Substitutions in an antibody Fv against a bacterial Amphi-Trp domain-containing protein

The target was a bacterial Amphi-Trp domain-containing protein, or one domain of it: MDLVKLEDKQTLSREDAAAHLRAIADELASGNDFRIERDGLRFVAKVPATVRLKVELEVEDDETELEIELTW

The starting Fv, numbered sequentially along each chain, was: VH: QVQLVQSGAEVKKPGSSVKVSCKASGYTFTDYDIHWVRQAPGQGLEWIGYIDPEDGETEYNQNFKDKATITADESTNTAYMELSSLRSEDTAFYFCARDLGVLQYWGQGTTVTVSS VL: DIQLTQSPSSLSASVGDRVTMSCKSSQSLYFEQMDIYFLAWYQQKPGKAPKLLIYWADRLQSGVPSRFSGSGSGTDFTLTISSLQPEDIATYYCHQIRSLSTFGGGTKLEIK

Predicted structure:
């Protein structure tokens, strides 16, 4: 049961997807809180010094998925 | 622009059921929960429940668990609330609202009148 | 269950007055991961859907006049109108979604 769920779903070229991921990585590396604005609402997630990173590749008959997940 | 448009007013007899619709537009329907809220004439706001349209997960106010059933249809971007075994005390305005940490956008409301 | 108690239940004031109303929660509405309180204030005029004024205790919703403000923390919250206008006649509700969803009983505001 989610208190807040912010989703951003796009179909992008692989190069644009890479640029998006790099921007997210730069924000995390800055040491600042993670900030998102949606519908005029300003969301802030406090990111601690240590996070758990999961990278998972799932291959199925009709879909391949690369999942990148950060939790804390 | 985000819009929630509800179905029209309903007049029902006791013991029957009613299904109110809430059609969403201007955003990705599955990204946000939809809540239902009741307001009896001259009374305050009372939360009924919500649905996550992505997986159909629902939660209900305990007082409505045997009264209301909330569903969503992804193909038409529409949420529904069905009220069963209607009684005169179910006469009220019913609102849907979109949740993203706050109920920011509301439908216009649907009057349900239960009378003999 | 989280209960919200609003006071006063009704309030009468003159144009230009500073108006305050209270919402008290039976449990803390604090969410540490975002450092916010899941408390909102709504204005409702007869025959209309509620209109969001303040979200997360003290954030002004876009398009809402700056005479409206919210404050408070933990379990005690206040809505303030700094200079009451004729169009502010309405009923005001507080609302929480920290745990399920609960509305306060409302404060009915009238203009003298």
């Amino acid at each position: 049961m989610d208190l807040v769920k912010l989703e951003d779903k796009q179909t992008l070229s692989r190069e644009d997807a890479a640029a998006h991921l790099r921007a997210i990585a730069d924000e995390l590396a800055s040491g600042n809180d993670f900030r998102i604005e949606r519908d005029g609402l300003r969301f802030v997630a406090k990111v601690p010094a240590t996070v758990r990173l999961k990278v998972e590749l799932e291959v199925e008959d009709d879909e391949t998925e690369l999942e990148i997940e950060l939790t804390w | 622009q985000v819009q929630l448009v509800q179905s029209g007013a309903e007049v029902k007899k006791p013991g029957s059921s009613v299904k109110v619709s809430c059609k969403a537009s201007g955003y990705t329907f599955t990204d946000y929960d939809i809540h239902w809220v009741r307001q009896a004439p001259g009374q305050g706001l009372e939360w009924i429940g919500y649905i996550d349209p992505e997986d159909g997960e629902t939660e209900y106010n305990q007082n409505f668990k045997d009264k209301a059933t909330i569903t969503a249809d992804e193909s038409t971007n529409t949420a529904y609330m069905e009220l069963s075994s209607l009684r005169s005390e179910d006469t009220a305005f019913y609102f849907c609202a979109r949740d993203l940490g706050v109920l920011q956008y509301w439908g216009q409301g649907t009057t349900v009148t239960v009378s003999s | 269950d989280i209960q919200l108690t609003q006071s006063p239940s009704s309030l009468s004031a003159s144009v230009g007055d500073r108006v305050t109303m209270s919402c008290k929660s039976s449990q803390s509405l604090y969410f540490e991961q975002m450092d916010i309180y899941f408390l909102a204030w709504y204005q409702q005029k007869p025959g209309k859907a509620p209109k969001l004024l303040i979200y997360w205790a003290d954030r002004l919703q876009s398009g809402v006049p700056s005479r409206f403000s919210g404050s408070g923390s933990g379990t005690d919250f206040t809505l303030t109108i700094s200079s009451l206008q004729p169009e502010d006649i309405a009923t005001y509700y507080c609302h929480q979604i920290r745990s399920l969803s609960t509305f306060g009983g409302g404060t009915k505001l009238e203009i003298k």

All structures and effects on binding described here were computed, not measured.

The first mutant combined VH D33->Y in CDR-H1 with VH Y50->I in CDR-H2 and was predicted to hold the target more tightly. The starting Fv could not be placed reliably on the target. Now VH Y33 lay against target M1, D2 and K5 and hydrogen-bonded to the D2 backbone, while VH I50 met target M1. Removing a negative charge near target D2 may have helped, though neither substitution was tested alone. This mutant became the parent sequence.

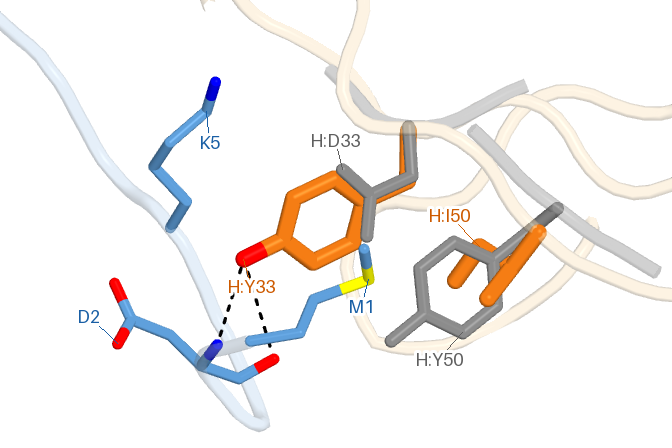
VH D33->Y and VH Y50->I are shown with target M1, D2 and K5, with old side chains gray, new ones orange and target residues blue. Each close-up shows one of several predicted models, with close polar atoms joined by dashes; only those that persist from model to model count as bonds in the text.

For VH Y33->F with the framework substitution VL Y55->F, predicted affinity was about that of the parent sequence. The VH ring stayed against target M1, D2 and K5, and the VL ring against target L41. The hydrogen bond to the target D2 backbone went with the hydroxyl, perhaps offset by a new salt bridge from VL D35 to target K46. Neither substitution was kept.

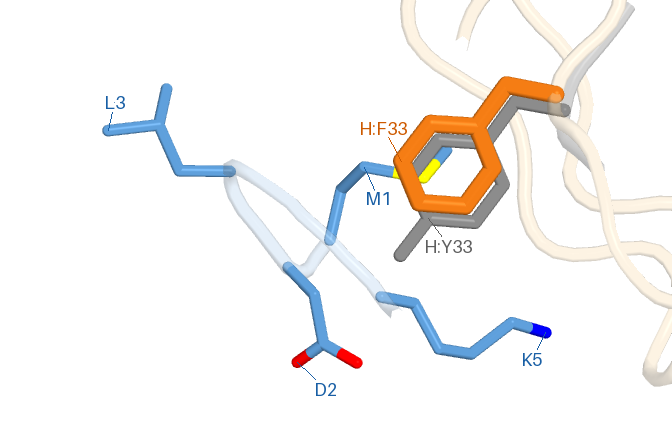
VH Y33->F is shown with target M1, D2, L3 and K5.

Against the parent sequence, VH Q104->Y in CDR-H3 with VL R98->F in CDR-L3 lost on predicted binding and was dropped. The glutamine had hydrogen-bonded to the backbone of target D39, whereas tyrosine found no lasting contact. VH Y32 also let go of target D39, and VH E54 of target K9. VL position 98 only grazed target L3 in either form, so the lost polar contacts seemed the likelier cause.

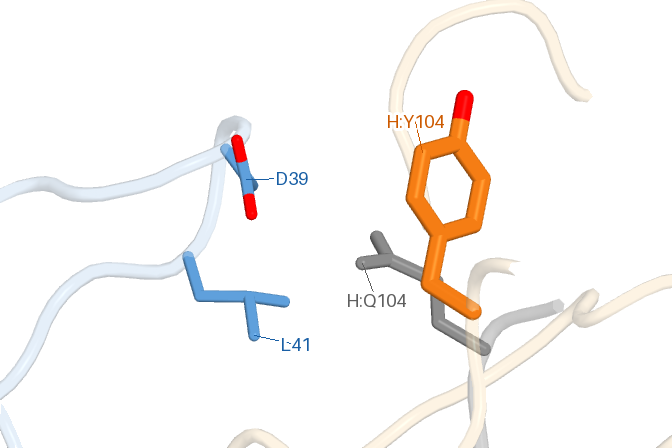
VH Q104->Y is shown with target D39 and L41.

With VH Y32->W and VH V102->I, modelled engagement of the target waned, and the parent sequence stood. In CDR-H1, tryptophan rested against target R38 and D39 but lacked the hydrogen bonds tyrosine had made to them. In CDR-H3, isoleucine touched target L41 just as valine had. The charged patch probably suited a hydroxyl better than a larger ring.

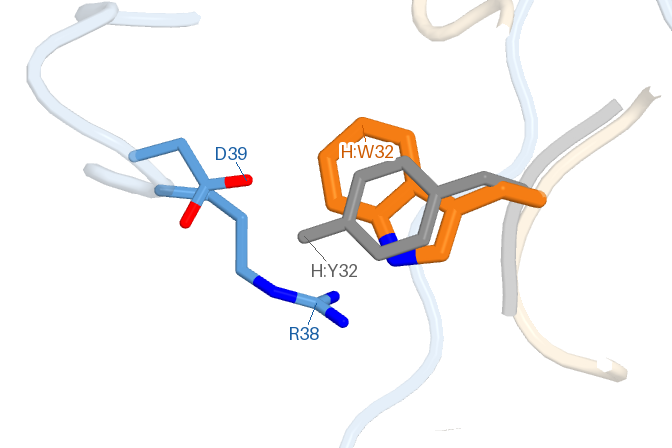
VH Y32->W is shown with target R38 and D39.

VH D31->S in CDR-H1 with VL I97->K in CDR-L3 was expected to improve recognition of the target. The aspartate had formed a salt bridge with target K9 but sat close to the like charge of target E7. Serine gave up the bridge and hydrogen-bonded to E7, plausibly relieving repulsion. The lysine reached the backbone of target L3 with a hydrogen bond, where isoleucine had hardly made contact. Both substitutions were carried forward.

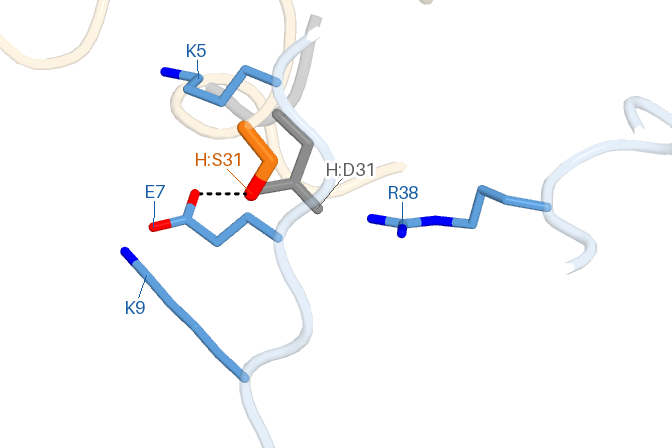
VH D31->S is shown with target K5, E7, K9 and R38.

When VH T30->E in CDR-H1 and VL F31->L in CDR-L1 were applied, predicted binding went up. VH position 30 traded a backbone hydrogen bond with target K5 for a salt bridge with target K9. The leucine preserved the phenylalanine's contact with target L3, suggesting that this nonpolar spot needed no ring, and VH L100 came against target D39. Both substitutions entered the parent sequence.

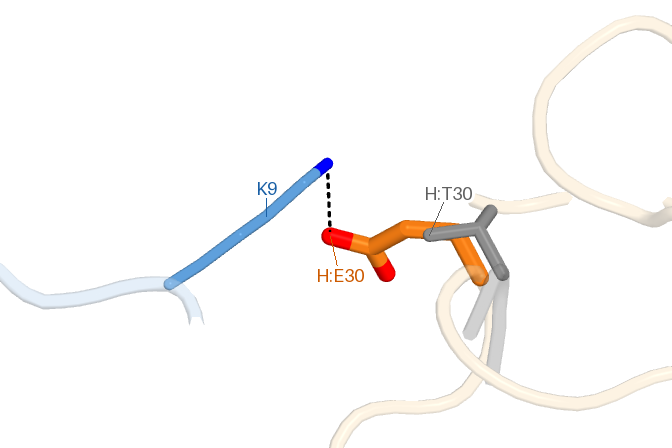
VH T30->E is shown with target K9.

The reversion VH E30->T, together with VL R59->D in CDR-L2, was predicted to tighten the hold on the target. Threonine only brushed target K5, E7 and K9, and the salt bridges from VH E30 and E54 to K9 disappeared. VL D59, however, formed a salt bridge with target R42, where arginine had hydrogen-bonded to the backbone. Pairing opposite charges there apparently outweighed the losses, and this mutant became the parent sequence.

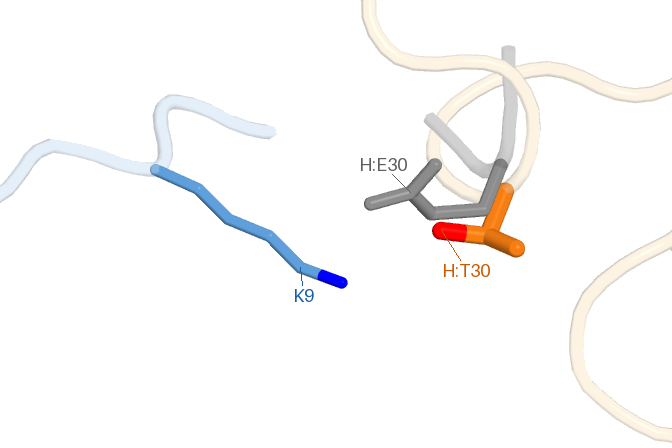
VH E30->T is shown with target K9.

Computed affinity for VH Y105->R with VL L31->G declined from that of the parent sequence, which was retained. VH position 105, in CDR-H3, remained at the fringe of target D39. Glycine had no side chain to replace the leucine against target L3, a plausible source of the loss. Meanwhile, VH L100 took over from VH V102 against target L41.

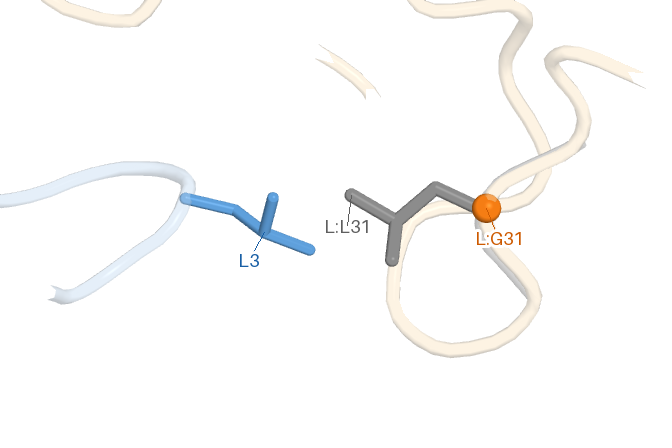
VL L31->G is shown with target L3.

VH Q104->R with VL R98->F was predicted to lose to the parent sequence and was not kept. Arginine scarcely reached target D39, giving up the glutamine's hydrogen bond to that backbone and its contact with target L41. VH L100 shifted from target R38 to D39 and L41, and VL M34 left target V4. VL F98 again made little contact, but having accompanied both VH Q104 replacements, it could not be cleared of blame.

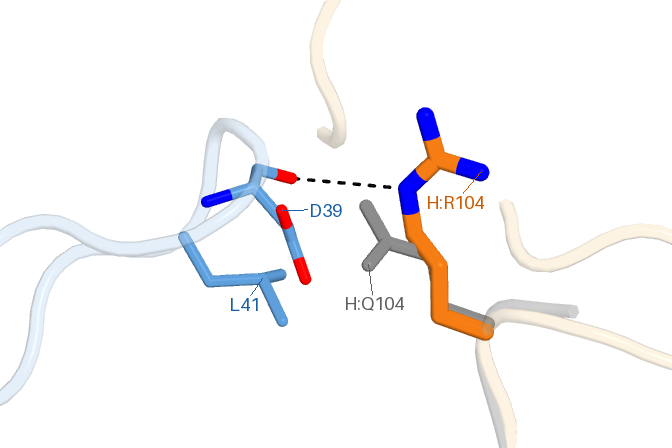
VH Q104->R is shown with target D39 and L41.

Modelled engagement by the mutant carrying VH D52->E and VH G101->Y waned sharply, and it was discarded. In CDR-H2, glutamate kept the aspartate's contact with target M1 and its salt bridge to target K5. In CDR-H3, tyrosine lay against target V4, L41 and F43, where glycine had only skimmed L3 and V4. The contacts did not explain the loss, though the loop may have needed glycine's small size or backbone freedom.

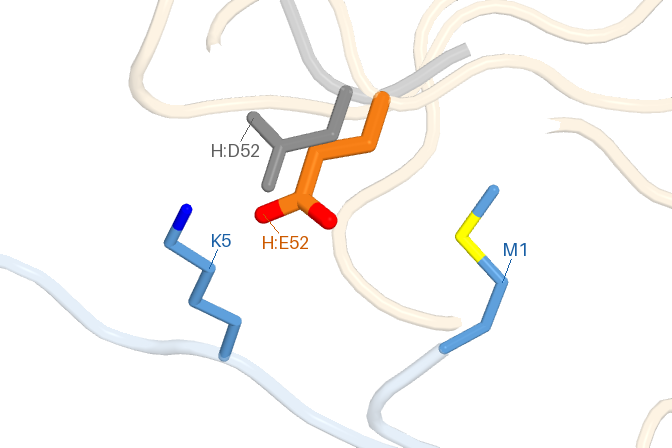
VH D52->E is shown with target M1 and K5.

With VH Q104->M and VL M34->W, recognition was expected to deteriorate greatly, so neither was adopted. VH M104 touched target D39 and L41 but had no side-chain amide to bond to the D39 backbone. In CDR-L1, tryptophan stayed on target V4 and F43 while exchanging V44 for A45. Either the missing hydrogen bond or a poor fit of the rigid ring against the target strand could have been responsible.

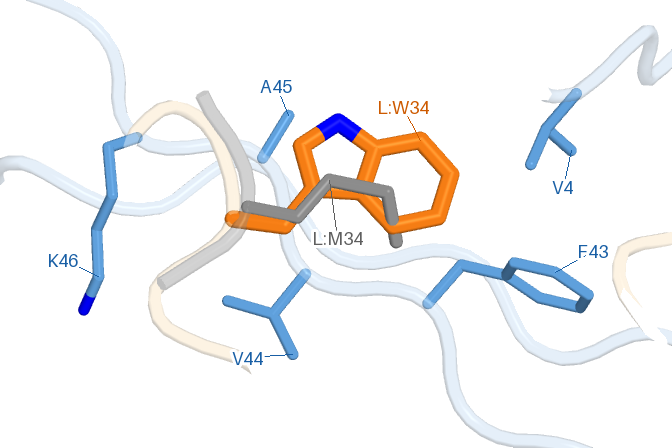
VL M34->W is shown with target V4, F43, V44, A45 and K46.

When VH Y33->G and VH Y105->F were applied, predicted binding stayed roughly flat, and the parent sequence was unchanged. Glycine abandoned all the tyrosine's contacts with target M1, D2 and K5, while phenylalanine settled against target D39, which VH Y105 had hardly reached. Either that gain compensated, or VH Y33 mattered less than its contacts suggested.

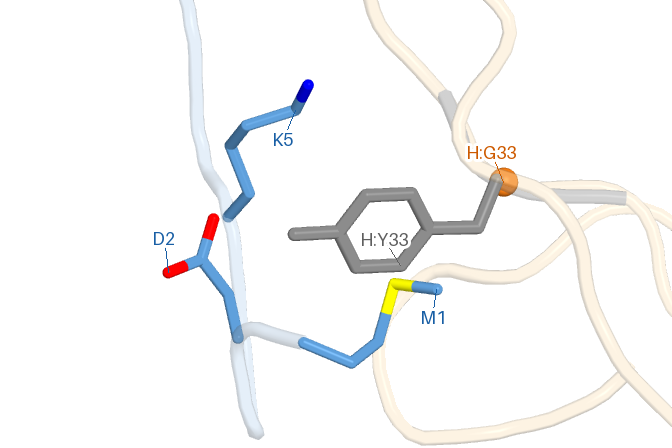
VH Y33->G is shown with target M1, D2 and K5.

The mutant with VH S31->G and VL M34->L was predicted to hold the target far more weakly and was set aside. Glycine lost the serine's hydrogen bond to target E7. Leucine touched only target A45, where methionine had spanned V4, F43 and V44, and the salt bridge from VL D59 to target R42 also broke. A branched side chain may have fitted this surface poorly, although its effect could not be separated from the serine's removal.

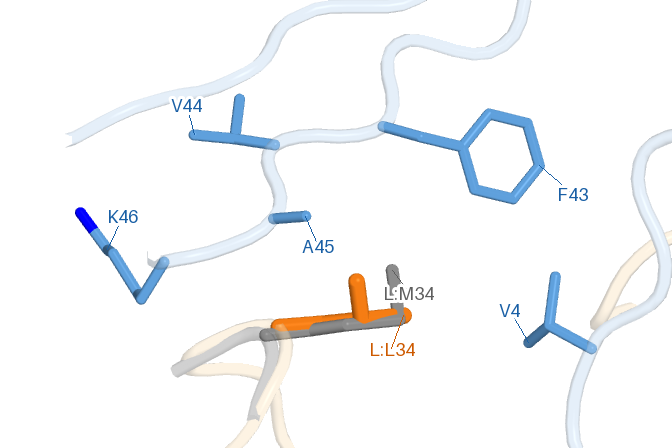
VL M34->L is shown with target V4, F43, V44, A45 and K46.

Computed affinity for VH G101->L with VL E32->Q fell far below that of the parent sequence, and both were rejected. VL position 32, in CDR-L1, stayed marginal to target K46. The leucine gained contact with target V4 and F43, but VL L31 and K97 lost their hold on target L3, and VH L100 left target L6. Bulk in place of glycine seemed to dislodge surrounding contacts.

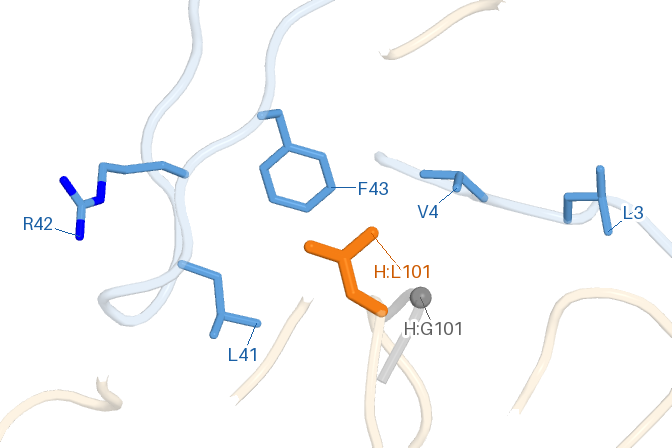
VH G101->L is shown with target L3, V4, L41, R42 and F43.

Against the parent sequence, VH G101->N with VL F38->L lost heavily on predicted binding and was dropped. Asparagine added a hydrogen bond to the target L3 backbone and rested on V4. In CDR-L1, leucine only grazed target L3, where phenylalanine had covered L3 and V4, and VL Y55 lost its hydrogen bond to the target R42 backbone. Removing the ring and filling the glycine's space may both have been costly.

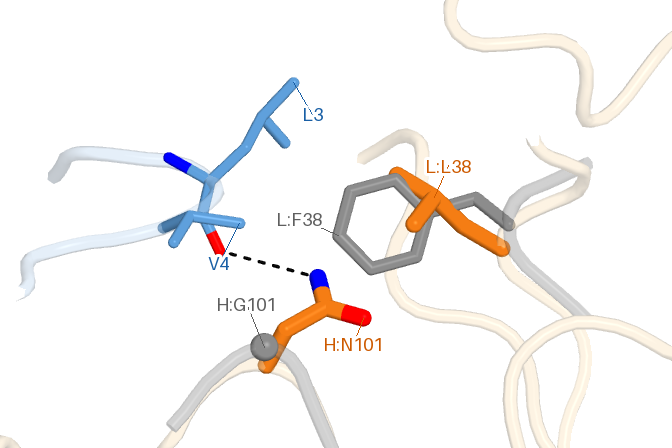
VH G101->N and VL F38->L are shown with target L3 and V4.

With VH Y33->F and VL D35->E, modelled engagement waned, and the parent sequence stood. Phenylalanine stayed against target M1, D2 and K5 but lost the hydrogen bonds to the D2 backbone and side chain. In CDR-L1, glutamate added a salt bridge to target K46, yet neighbouring VL M34 slipped off target V4. Because earlier mutants had tolerated losing VH Y33, a disturbance of CDR-L1 was a plausible cause.

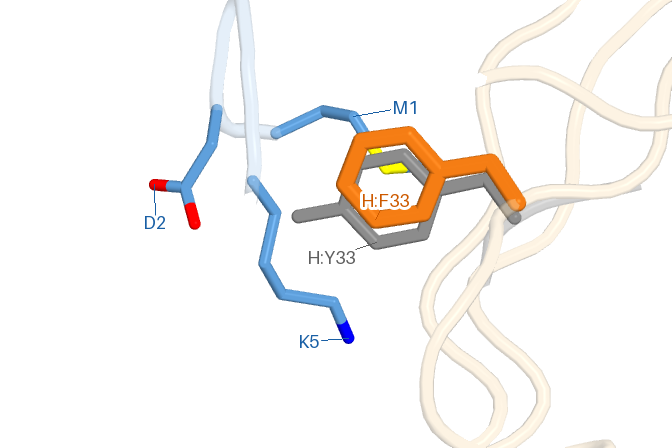
VH Y33->F is shown with target M1, D2 and K5.

VH S31->G with VH L100->F was expected to make recognition much worse, and neither was kept. The hydrogen bond to target E7 was lost again. In CDR-H3, phenylalanine retained the leucine's contacts with target L6, R38 and F43 and extended to D39 and L41, but VH V102 lost contact with target L41. Crowding may have contributed, although both mutants lacking the serine through VH S31->G had suffered large predicted losses.

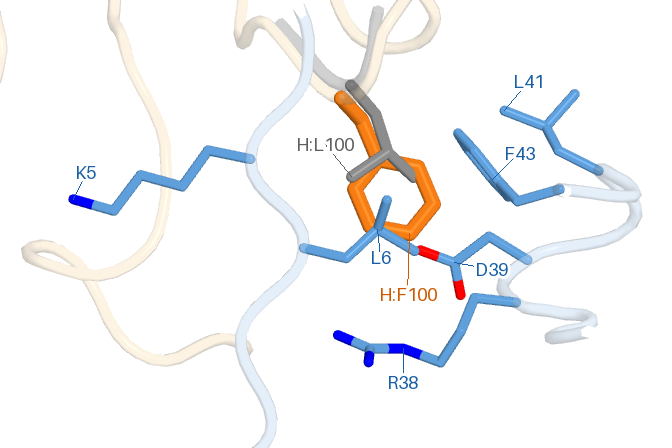
VH L100->F is shown with target K5, L6, R38, D39, L41 and F43.

The best design was the seventh mutant, carrying VH D31->S, D33->Y and Y50->I with VL F31->L, R59->D and I97->K. It had a confidently modelled interface and was predicted to bind far better than the starting Fv.

Its sequence was: VH: QVQLVQSGAEVKKPGSSVKVSCKASGYTFTSYYIHWVRQAPGQGLEWIGIIDPEDGETEYNQNFKDKATITADESTNTAYMELSSLRSEDTAFYFCARDLGVLQYWGQGTTVTVSS VL: DIQLTQSPSSLSASVGDRVTMSCKSSQSLYLEQMDIYFLAWYQQKPGKAPKLLIYWADDLQSGVPSRFSGSGSGTDFTLTISSLQPEDIATYYCHQKRSLSTFGGGTKLEIK

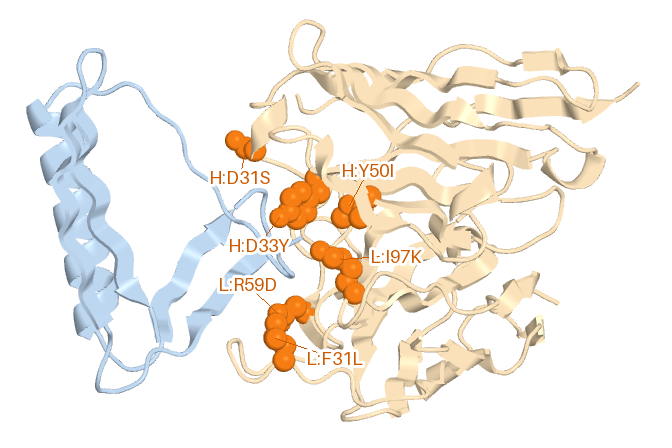
The final complex is shown with the target pale blue, the binder pale orange and the side chains that differ from the start as orange spheres.

Overall, the predictions favored nonpolar side chains that fitted the target's L3, V4, L6, L41 and F43 without added bulk. VL L31, M34, F38, Y55 and W56 and VH L100 and V102 covered that surface, with glycine at VH position 101. Around it, they favored a small neutral hydroxyl at VH S31 for target E7, tyrosine at VH Y32 for target R38, and hydrogen-bond donors at VH Q104 and VL K97 for the target backbone at D39 and L3. Salt bridges joined VL D59 to target R42, VH D52 to target K5 and VH R98 to target D39. VH Y33 and I50 covered the target's N-terminus, although the tyrosine appeared replaceable.

The predictions disfavored mutants that enlarged VH G101, replaced VH Q104 or VL M34, or cut VH S31 or VL L31 back to glycine. Extra contacts or a new salt bridge did not reliably improve predicted binding. Since substitutions always came in pairs, each preference at a single position remained an inference.